# Reshaping a minibinder against a DUF3168 protein

The starting design is a 92-residue helical minibinder that lies across strands and neighbouring loops of its target, a DUF3168 domain-containing protein from unclassified Planctomycetota. Every structure and outcome here is computed by a prediction model, with no binding measured.

Target sequence: MNLEQVIHQRWAASETLNALLPAEHVKTGRSFGDPLPYATLTRLKNRTVFRTNAGDALDEVTLRVNVWHDDYDAGRAITEQVKAAFDRSDFALSGGDRVVQMRRTDDSASQHDDGTWQFTIEFLLEIHLPSGT

Starting binder: GKKEIKKLKKVVKKYARKALDLIENGKATKKDYKKLLKEFEKELKKFPKIGKEILDSDDDSDSKRDLRQILLFTMALLSSHAGDKNPKLYFN

Structure prediction before any mutation:
Amino acid sequence: MNLEQVIHQRWAASETLNALLPAEHVKTGRSFGDPLPYATLTRLKNRTVFRTNAGDALDEVTLRVNVWHDDYDAGRAITEQVKAAFDRSDFALSGGDRVVQMRRTDDSASQHDDGTWQFTIEFLLEIHLPSGT
Amino acid sequence: GKKEIKKLKKVVKKYARKALDLIENGKATKKDYKKLLKEFEKELKKFPKIGKEILDSDDDSDSKRDLRQILLFTMALLSSHAGDKNPKLYFN
């Protein structure tokens, strides 16, 4: 399963989103010293919700997207395009795995003491892991 | 409302059981899964508003979340075993 790689590829393929914040500025995990604006992808949880005796599984993944920007309106525009690109989407992963639903569950913004805005979007992904047949 | 949710839950559980029975049988064919998938989709179309609400709801009560997950898993199981490489999600 290559979830973050596929998210990155789909970000790059989303023309409007990529124009506002190119995928090359999207990092997996924490980022250090990146110039604004940038985004990070963090997998917060992964749990198996269902299994079958044949080996199919449904995994539930919580993915956090942070967008960091010094300008509120520009950061909000990027955030709206992240939601447009990914909310209520479904897509293939490697090995026959499939995101059967990616759904936004949270959307917030906060400003740090240095004036930097942090926009946080959380997604809940339901992922089918087929049995290998 | 709540009456529609109960009806949808009954349909979803029925087809989840049927899908599991096919998987546990070990002799089910791709055609069997295609037939069951088509039946499930037809039943789901009877619930356009409440089905969309369950899939799209920001309110993640335990009962709605459980129903959504069973619905998604049942569609995924049937679609995968039916050989559908690009299944349309539910009410998309």

The binder's fourth helix supplies most of the contact, with Q69, I70, L72, F73, A76, L77 and H81 facing a surface that includes target F50, T52, D56 and H128. Binder D56, D58 and D60, in helix 3 and the following loop, form salt bridges with target R88, R104 and R103, respectively. Helix 1 and a loop near the binder's C-terminus also reach the target.

Every swap changes a binder residue. Each design is built on and compared with the current lead, the best design so far, which at first is the starting sequence.

## Design 1: L20→A

Binder L20, in helix 1, rests against target T52. What happens when it shrinks to alanine?

Result: The swap is predicted to be tolerated, and the current lead stays. A20 has no steady partner, and binder L77 also loses target T52, so these contacts appear to contribute little.

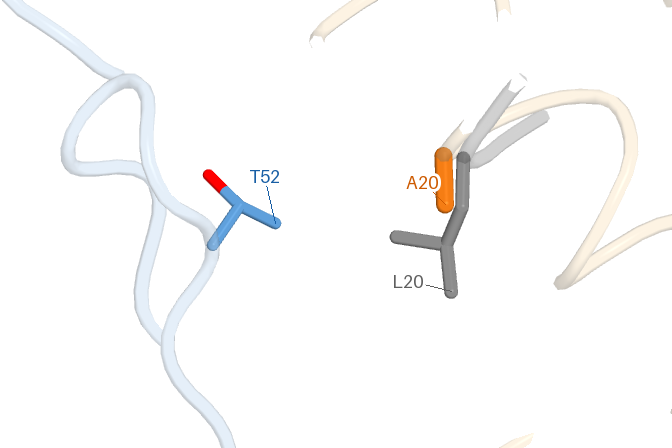
L20→A beside target T52, with the old side chain in gray, the new one in orange and the target residue in blue. Only one of the repeated predictions is pictured each time, with dashes for its possible hydrogen bonds; the text goes by what most predictions agree on, which may be fewer bonds.

## Design 2: F73→G

The ring of binder F73, in helix 4, lies among target F50, T52, D56, A57, L58 and H128. What follows if glycine takes its place?

Result: This is predicted to be severely damaging, and the swap is dropped. The binder can no longer be placed with confidence. Removing the ring probably leaves a broad patch uncovered, and glycine may also loosen the helix.

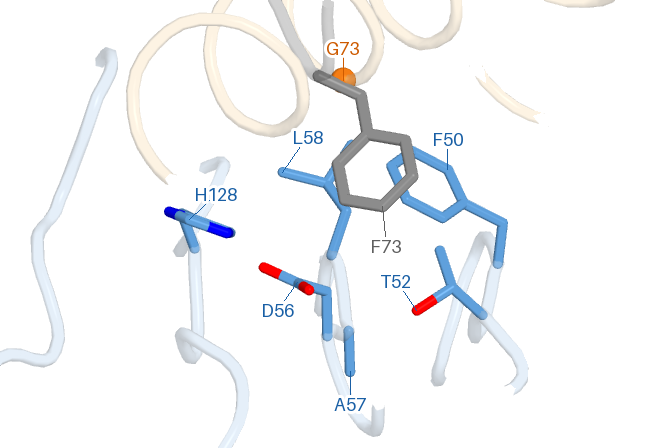
F73→G with target F50, T52, D56, A57, L58 and H128.

## Design 3: L55→T

In helix 3, binder L55 makes a backbone hydrogen bond with target Q101. How does the smaller, more polar threonine fare here?

Result: Threonine is predicted to be tolerated, leaving the current lead in place. The bond to target Q101 survives, plausibly because a backbone bond does not require the leucine side chain.

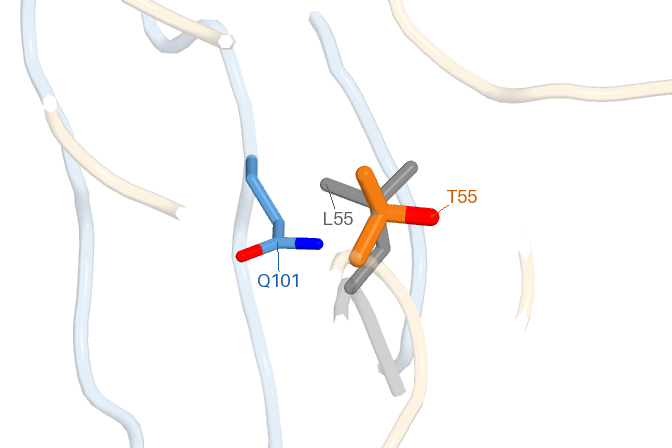
L55→T next to target Q101.

## Design 4: I70→V + P87→E + Y90→W

Binder I70, in helix 4, leans on target F50. In the C-terminal loop, P87 meets target R98 and Y90 grazes target V100. What comes of changing all three?

Result: The prediction is essentially unchanged, so the set is tolerated but not kept. V70 still reaches target F50, suggesting that a smaller hydrophobic group suffices. E87 only brushes target D90 and R98, forming no salt bridge, and W90 finds no lasting contact.

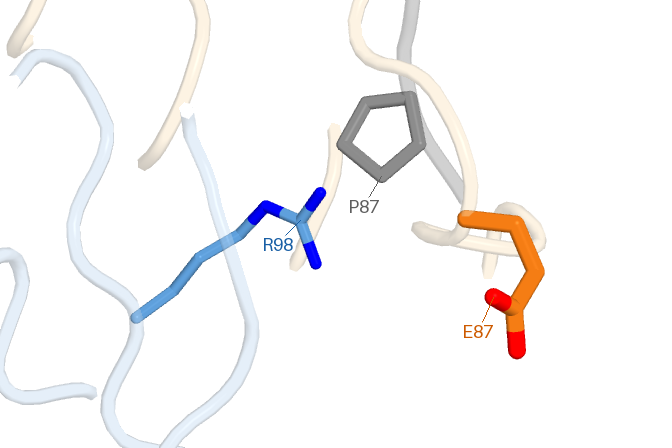
P87→E near target R98, with the old binder laid onto the new pose.

## Design 5: L89→V

Binder L89, in the same loop, sits against target V100. Does shortening it to valine matter?

Result: Valine is predicted to be tolerated, and the current lead holds. Steady contact with target V100 disappears at this position, which suggests that this hydrophobic pairing is dispensable.

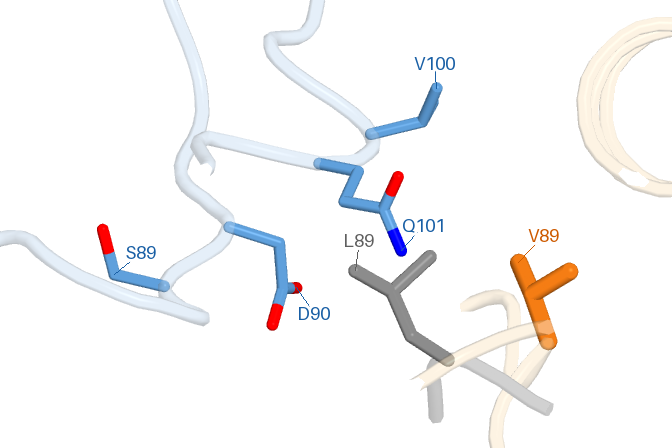
L89→V with target S89, D90, V100 and Q101.

## Design 6: L72→E

Binder L72, in helix 4, lies against target Q101 and E126. Both are polar, so what does a glutamate do here?

Result: The model predicts a severely damaging effect, and leucine stays. No reliable arrangement of the complex emerges. A likely reason is that the swap removes hydrophobic surface while putting a negative charge beside target E126.

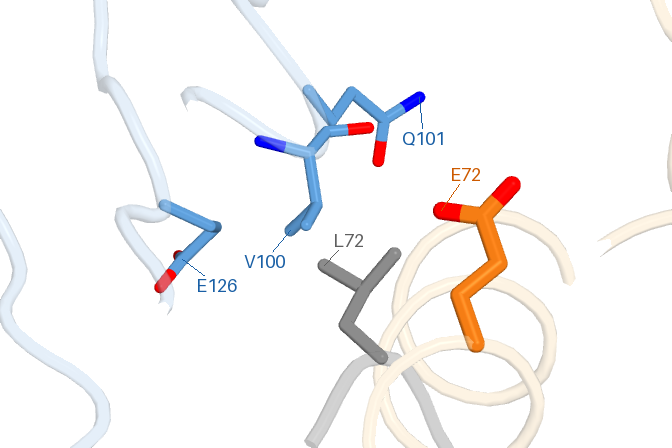
L72→E among target V100, Q101 and E126.

## Design 7: S80→H

Further along helix 4, binder S80 only just reaches target H128 and P130. What changes with a histidine ring?

Result: Histidine is predicted to be advantageous, and this design becomes the current lead. H80 settles against target H128 and P130, although binder L77 loses target T52. The ring probably fills space that serine leaves open.

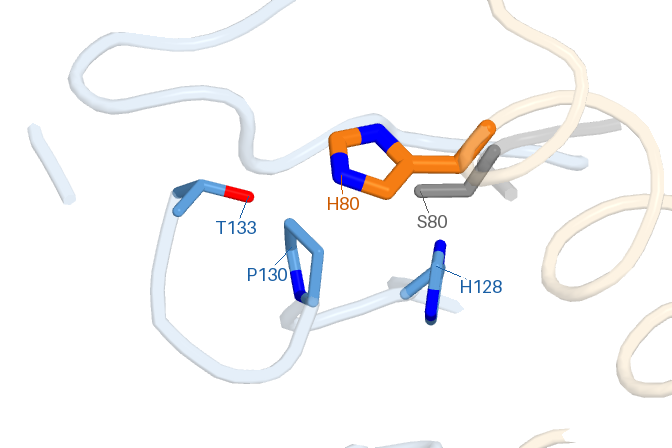
S80→H with target H128, P130 and T133.

## Design 8: D58→N + F73→Q

Binder D58 forms a salt bridge from its loop to target R104, while F73 covers the patch around target F50, L58 and H128. How do neutral amides fare in both places?

Result: Together they are predicted to be severely damaging, and neither is kept. The model cannot position the binder confidently. Losing the ring could explain this, as in design 2, but the lost charge may contribute too.

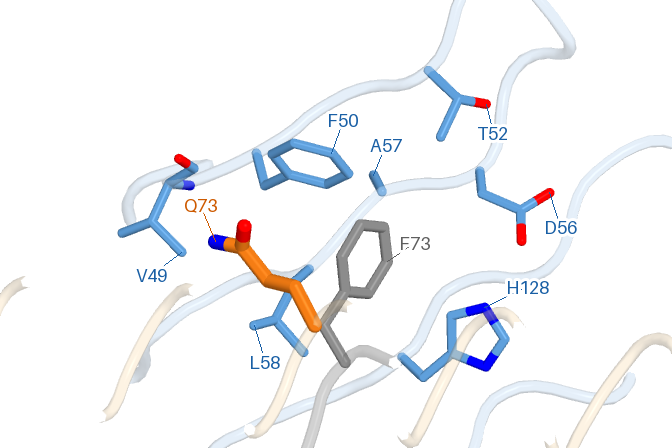
F73→Q amid target V49, F50, T52, D56, A57, L58 and H128.

## Design 9: Q69→R + P87→L

Binder Q69, in helix 4, touches target V49, F50, L58 and E126, and hydrogen bonds to target E60 and E126. Binder P87 rests on target R98. What do arginine and leucine make of these sites?

Result: The pair is predicted to be advantageous, and both swaps join H80 in the current lead. R69 keeps target V49 and F50 and forms a salt bridge with target E60, while L87 spans target R98 and V100. Binder R65 also no longer sits close to the like charge of target R47. Better charge pairing and wider loop contact may both help, but their shares cannot be separated.

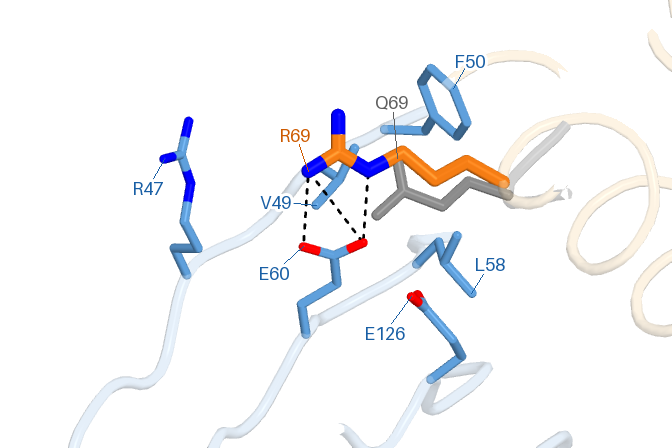
Q69→R with target R47, V49, F50, L58, E60 and E126.

## Design 10: F73→A + L77→R

Binder F73 covers its broad patch, and L77, one helical turn away, touches target D56. What if the ring shrinks to a methyl group while the leucine becomes positively charged?

Result: The combination is predicted to be severely damaging and is discarded. R77 does form a salt bridge with target D56, but A73 reaches only target F50 and the binder shifts. Binder R69, H80 and H81 lose their links to target F50, H128 and D56, respectively. The new charge pair apparently cannot replace the ring in seating the helix.

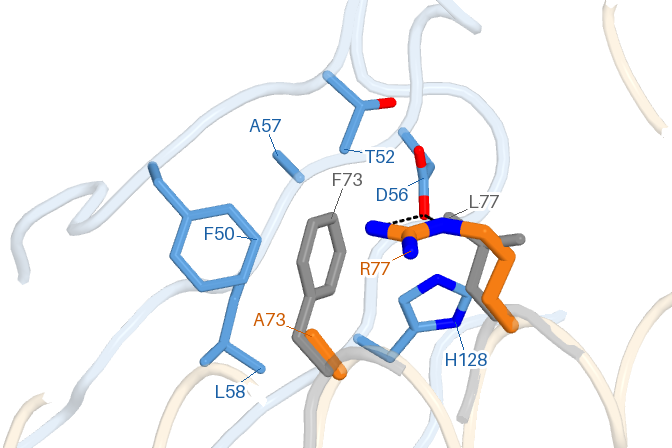
F73→A + L77→R with target F50, T52, D56, A57, L58 and H128.

## Design 11: I70→K + K85→V

Binder I70 contacts target F50, and loop residue K85 skims target R98. What happens when the first gains a charge and the second loses one?

Result: The predicted effect is damaging, so the current lead stands. K70 still lies on target F50 and V85 gains a backbone hydrogen bond with target R98, but binder A76 loses target V100 and H81 loses its bond to target D56. Lysine may suit the aromatic neighbour poorly, though neither swap is tested alone.

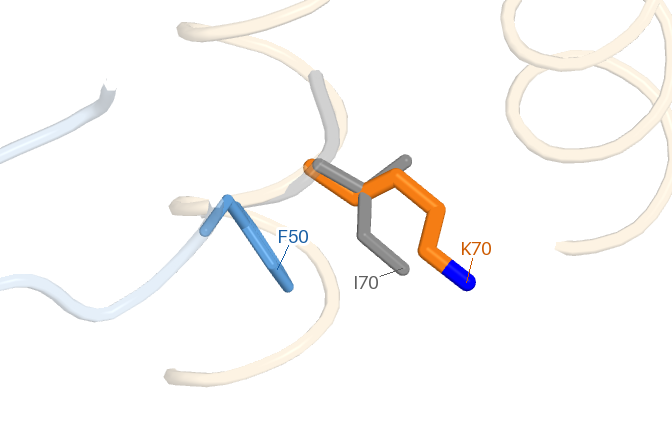
I70→K beside target F50.

## Design 12: K85→D

Binder K85 makes only glancing contact with target R98, another positive residue. Does reversing the lysine's charge make a difference?

Result: Aspartate is predicted to be tolerated, with no gain to carry forward. D85 makes a backbone hydrogen bond with target R98 rather than a salt bridge. Valine makes that bond too, so it seems to depend little on side-chain chemistry.

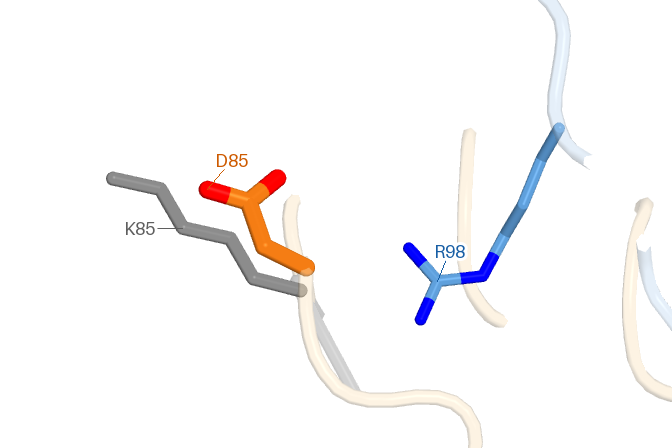
K85→D next to target R98.

## Design 13: L55→F + A76→V + L77→Y

Binder L55 has its backbone bond with target Q101. In helix 4, A76 meets target V100 and H128, and L77 meets target D56. How does the interface respond to more bulk at all three?

Result: This set is predicted to be severely damaging and is left behind. Each new side chain touches the same partners, but F55 lacks the backbone bond. Binder L20, D56 and S57 lose contacts with target T52, R88 and R103, respectively, while binder I23 gains target T52 and N92 bonds to target Q101. The rearrangement suggests crowding, with no single swap identifiable as the cause.

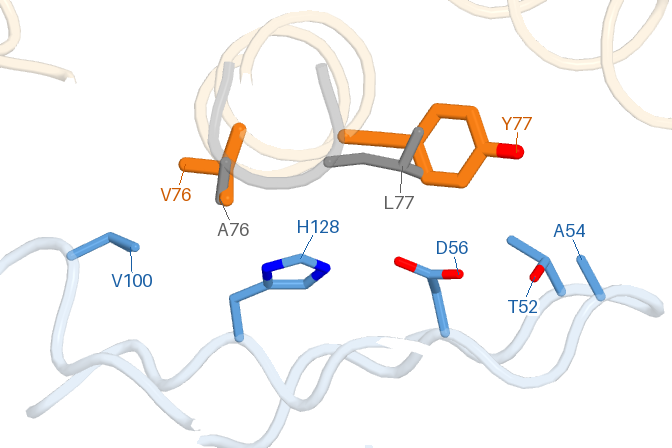
A76→V + L77→Y with target T52, A54, D56, V100 and H128.

## Design 14: I70→L

Binder I70 lies against target F50. What about leucine, the same size but branched differently?

Result: The model finds it tolerated, and isoleucine remains. L70 keeps target F50. Binder D56 and D58 gain interactions with target R88, while L87 loses target R98. Together with the valine in design 4, this suggests that the exact aliphatic shape matters little here.

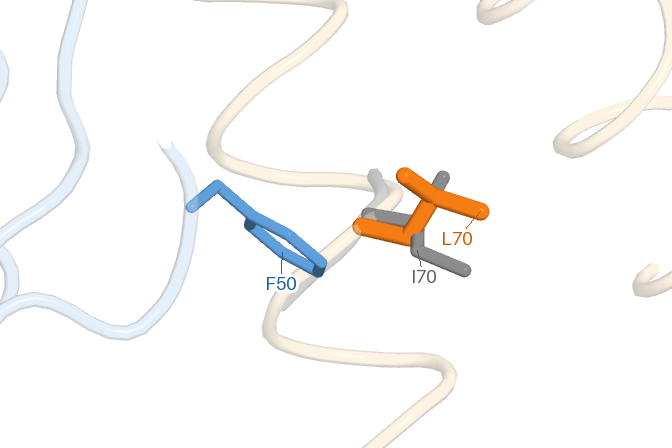
I70→L against target F50.

## Design 15: L55→M + F73→E + L77→I

Binder L55 bonds with target Q101, L77 touches target D56, and F73 covers the patch that includes that aspartate. What follows from two hydrophobic replacements and an acid in place of the ring?

Result: The prediction is a severely damaging change, and none of it is kept. The binder's placement becomes uncertain. Glutamate probably suits neither hydrophobic target F50 and L58 nor acidic target D56. That fits the other replacements of F73, although the accompanying swaps may add to the harm.

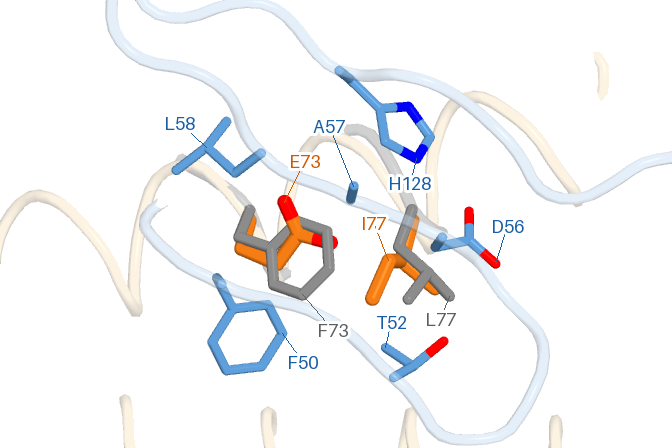
F73→E + L77→I among target F50, T52, D56, A57, L58 and H128.

## Design 16: A16→Y

Binder A16, in helix 1, has no regular contact with the target. What does a much larger tyrosine do?

Result: Tyrosine is predicted to be tolerated and is not adopted. Y16 merely grazes target F50. Binder E24 gains a hydrogen bond to target N53, while A76 loses target V100 and H81 its bond to target D56, so gains and losses may cancel.

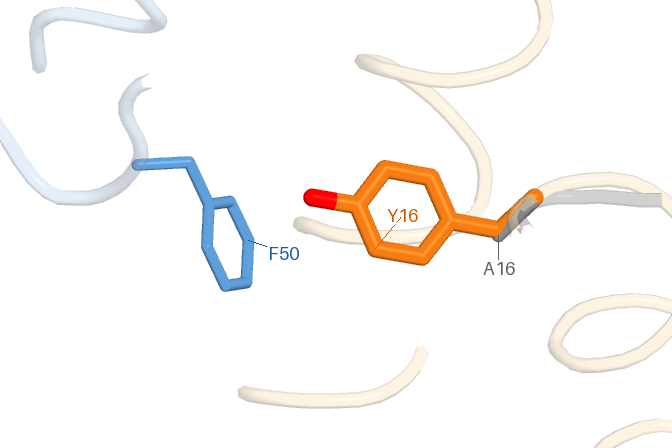
A16→Y near target F50.

## Design 17: E24→R + I70→N

Binder E24, in helix 1, rests against target N53, and I70 against target F50. How does a charge reversal combine with a small polar amide?

Result: These swaps are predicted to be damaging, and both are dropped. R24 has no stable partner, N70 still touches target F50, and binder H81 loses its bond to target D56. As in design 11, a polar residue at position 70 may be a poor match, but losing target N53 could matter too.

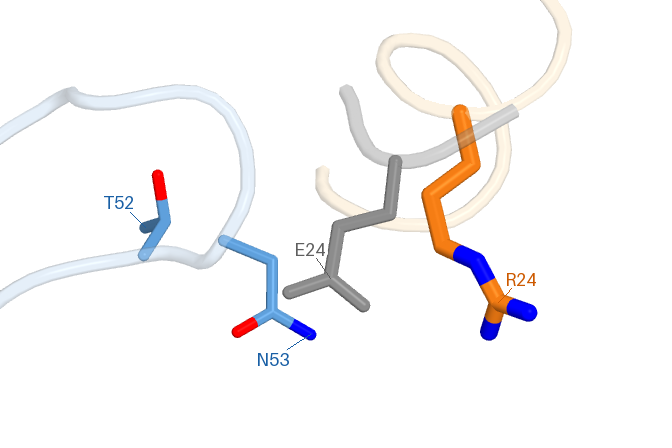
E24→R with target T52 and N53.

## Design 18: L20→F

Binder L20 contacts target T52. What happens when it grows into an aromatic ring?

Result: Phenylalanine is predicted to be tolerated, and the current lead is unchanged. F20 keeps target T52, and binder I23 joins it there. With alanine also tolerated, this position appears fairly indifferent to size.

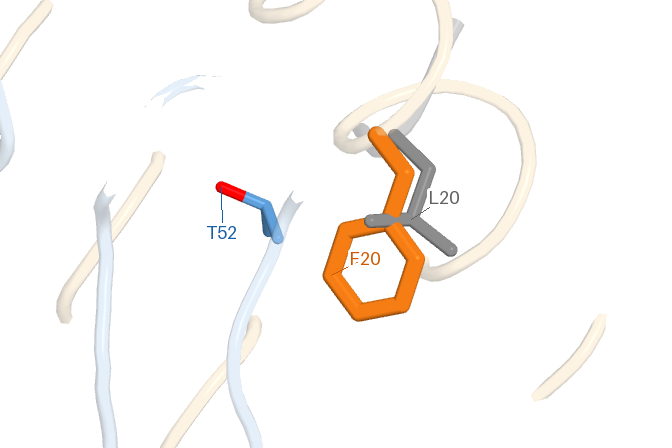
L20→F beside target T52.

## Design 19: I5→F + D21→K + K30→E

Binder I5 and D21 lie in helix 1 and K30 in helix 2, none in steady contact with the target. What comes of a new ring and two charge reversals there?

Result: The trio is predicted to be advantageous and enters the current lead. None of the new residues makes lasting contact with the target, although binder D56 gains a backbone hydrogen bond with target R88. That bond also appears in design 14 without benefit, so the contacts do not explain this outcome.

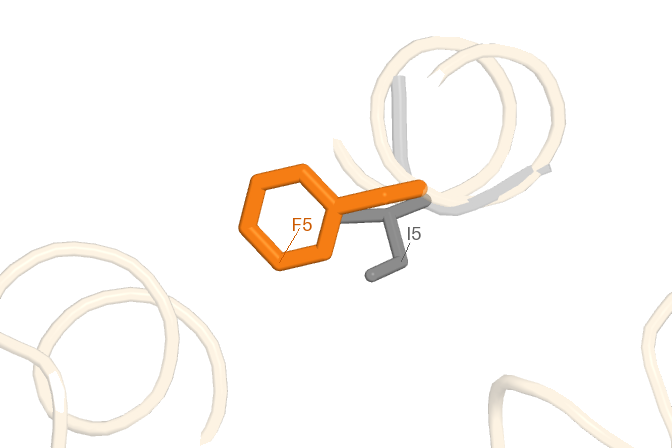
I5→F, with no target residue close enough to be drawn.

## The final design and what this target wants

Design 19 is the best overall, carrying I5→F + D21→K + K30→E + Q69→R + S80→H + P87→L. It is predicted to be far better than the start, and its interface is modelled with confidence.

Final binder: GKKEFKKLKKVVKKYARKALKLIENGKATEKDYKKLLKEFEKELKKFPKIGKEILDSDDDSDSKRDLRRILLFTMALLSHHAGDKNLKLYFN

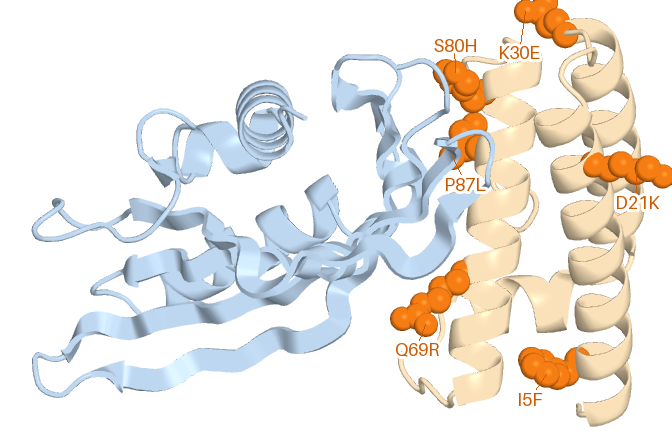
The whole final complex, with the target in pale blue, the binder in pale orange and the side chains that differ from the start as orange spheres.

The predictions favor a helix anchored by phenylalanine at binder position 73, over target F50, T52, D56, A57, L58 and H128, with leucine at 72 against target V100, Q101 and E126. Beside them, they favor an aliphatic residue at 70 on target F50 and histidine at 80 on target H128 and P130. Arginine at 69, pairing with target E60, and leucine at 87, spanning target R98 and V100, are favored as a pair.

Around this core, the best model keeps acidic binder residues at 56, 58 and 60 facing target R88, R103 and R104, and a hydrogen bond from binder H81 to target D56, though none of these is tested alone. Binder positions 16, 20, 85 and 89 show some freedom, while the swaps at 5, 21 and 30 help as a group for unexplained reasons.

Above all, the predictions argue against a small or polar residue at binder position 73 and an acid at 72. With less certainty, because the evidence comes from combined swaps, they also disfavor a polar or charged residue at 70 and added bulk at 55, 76 and 77 together.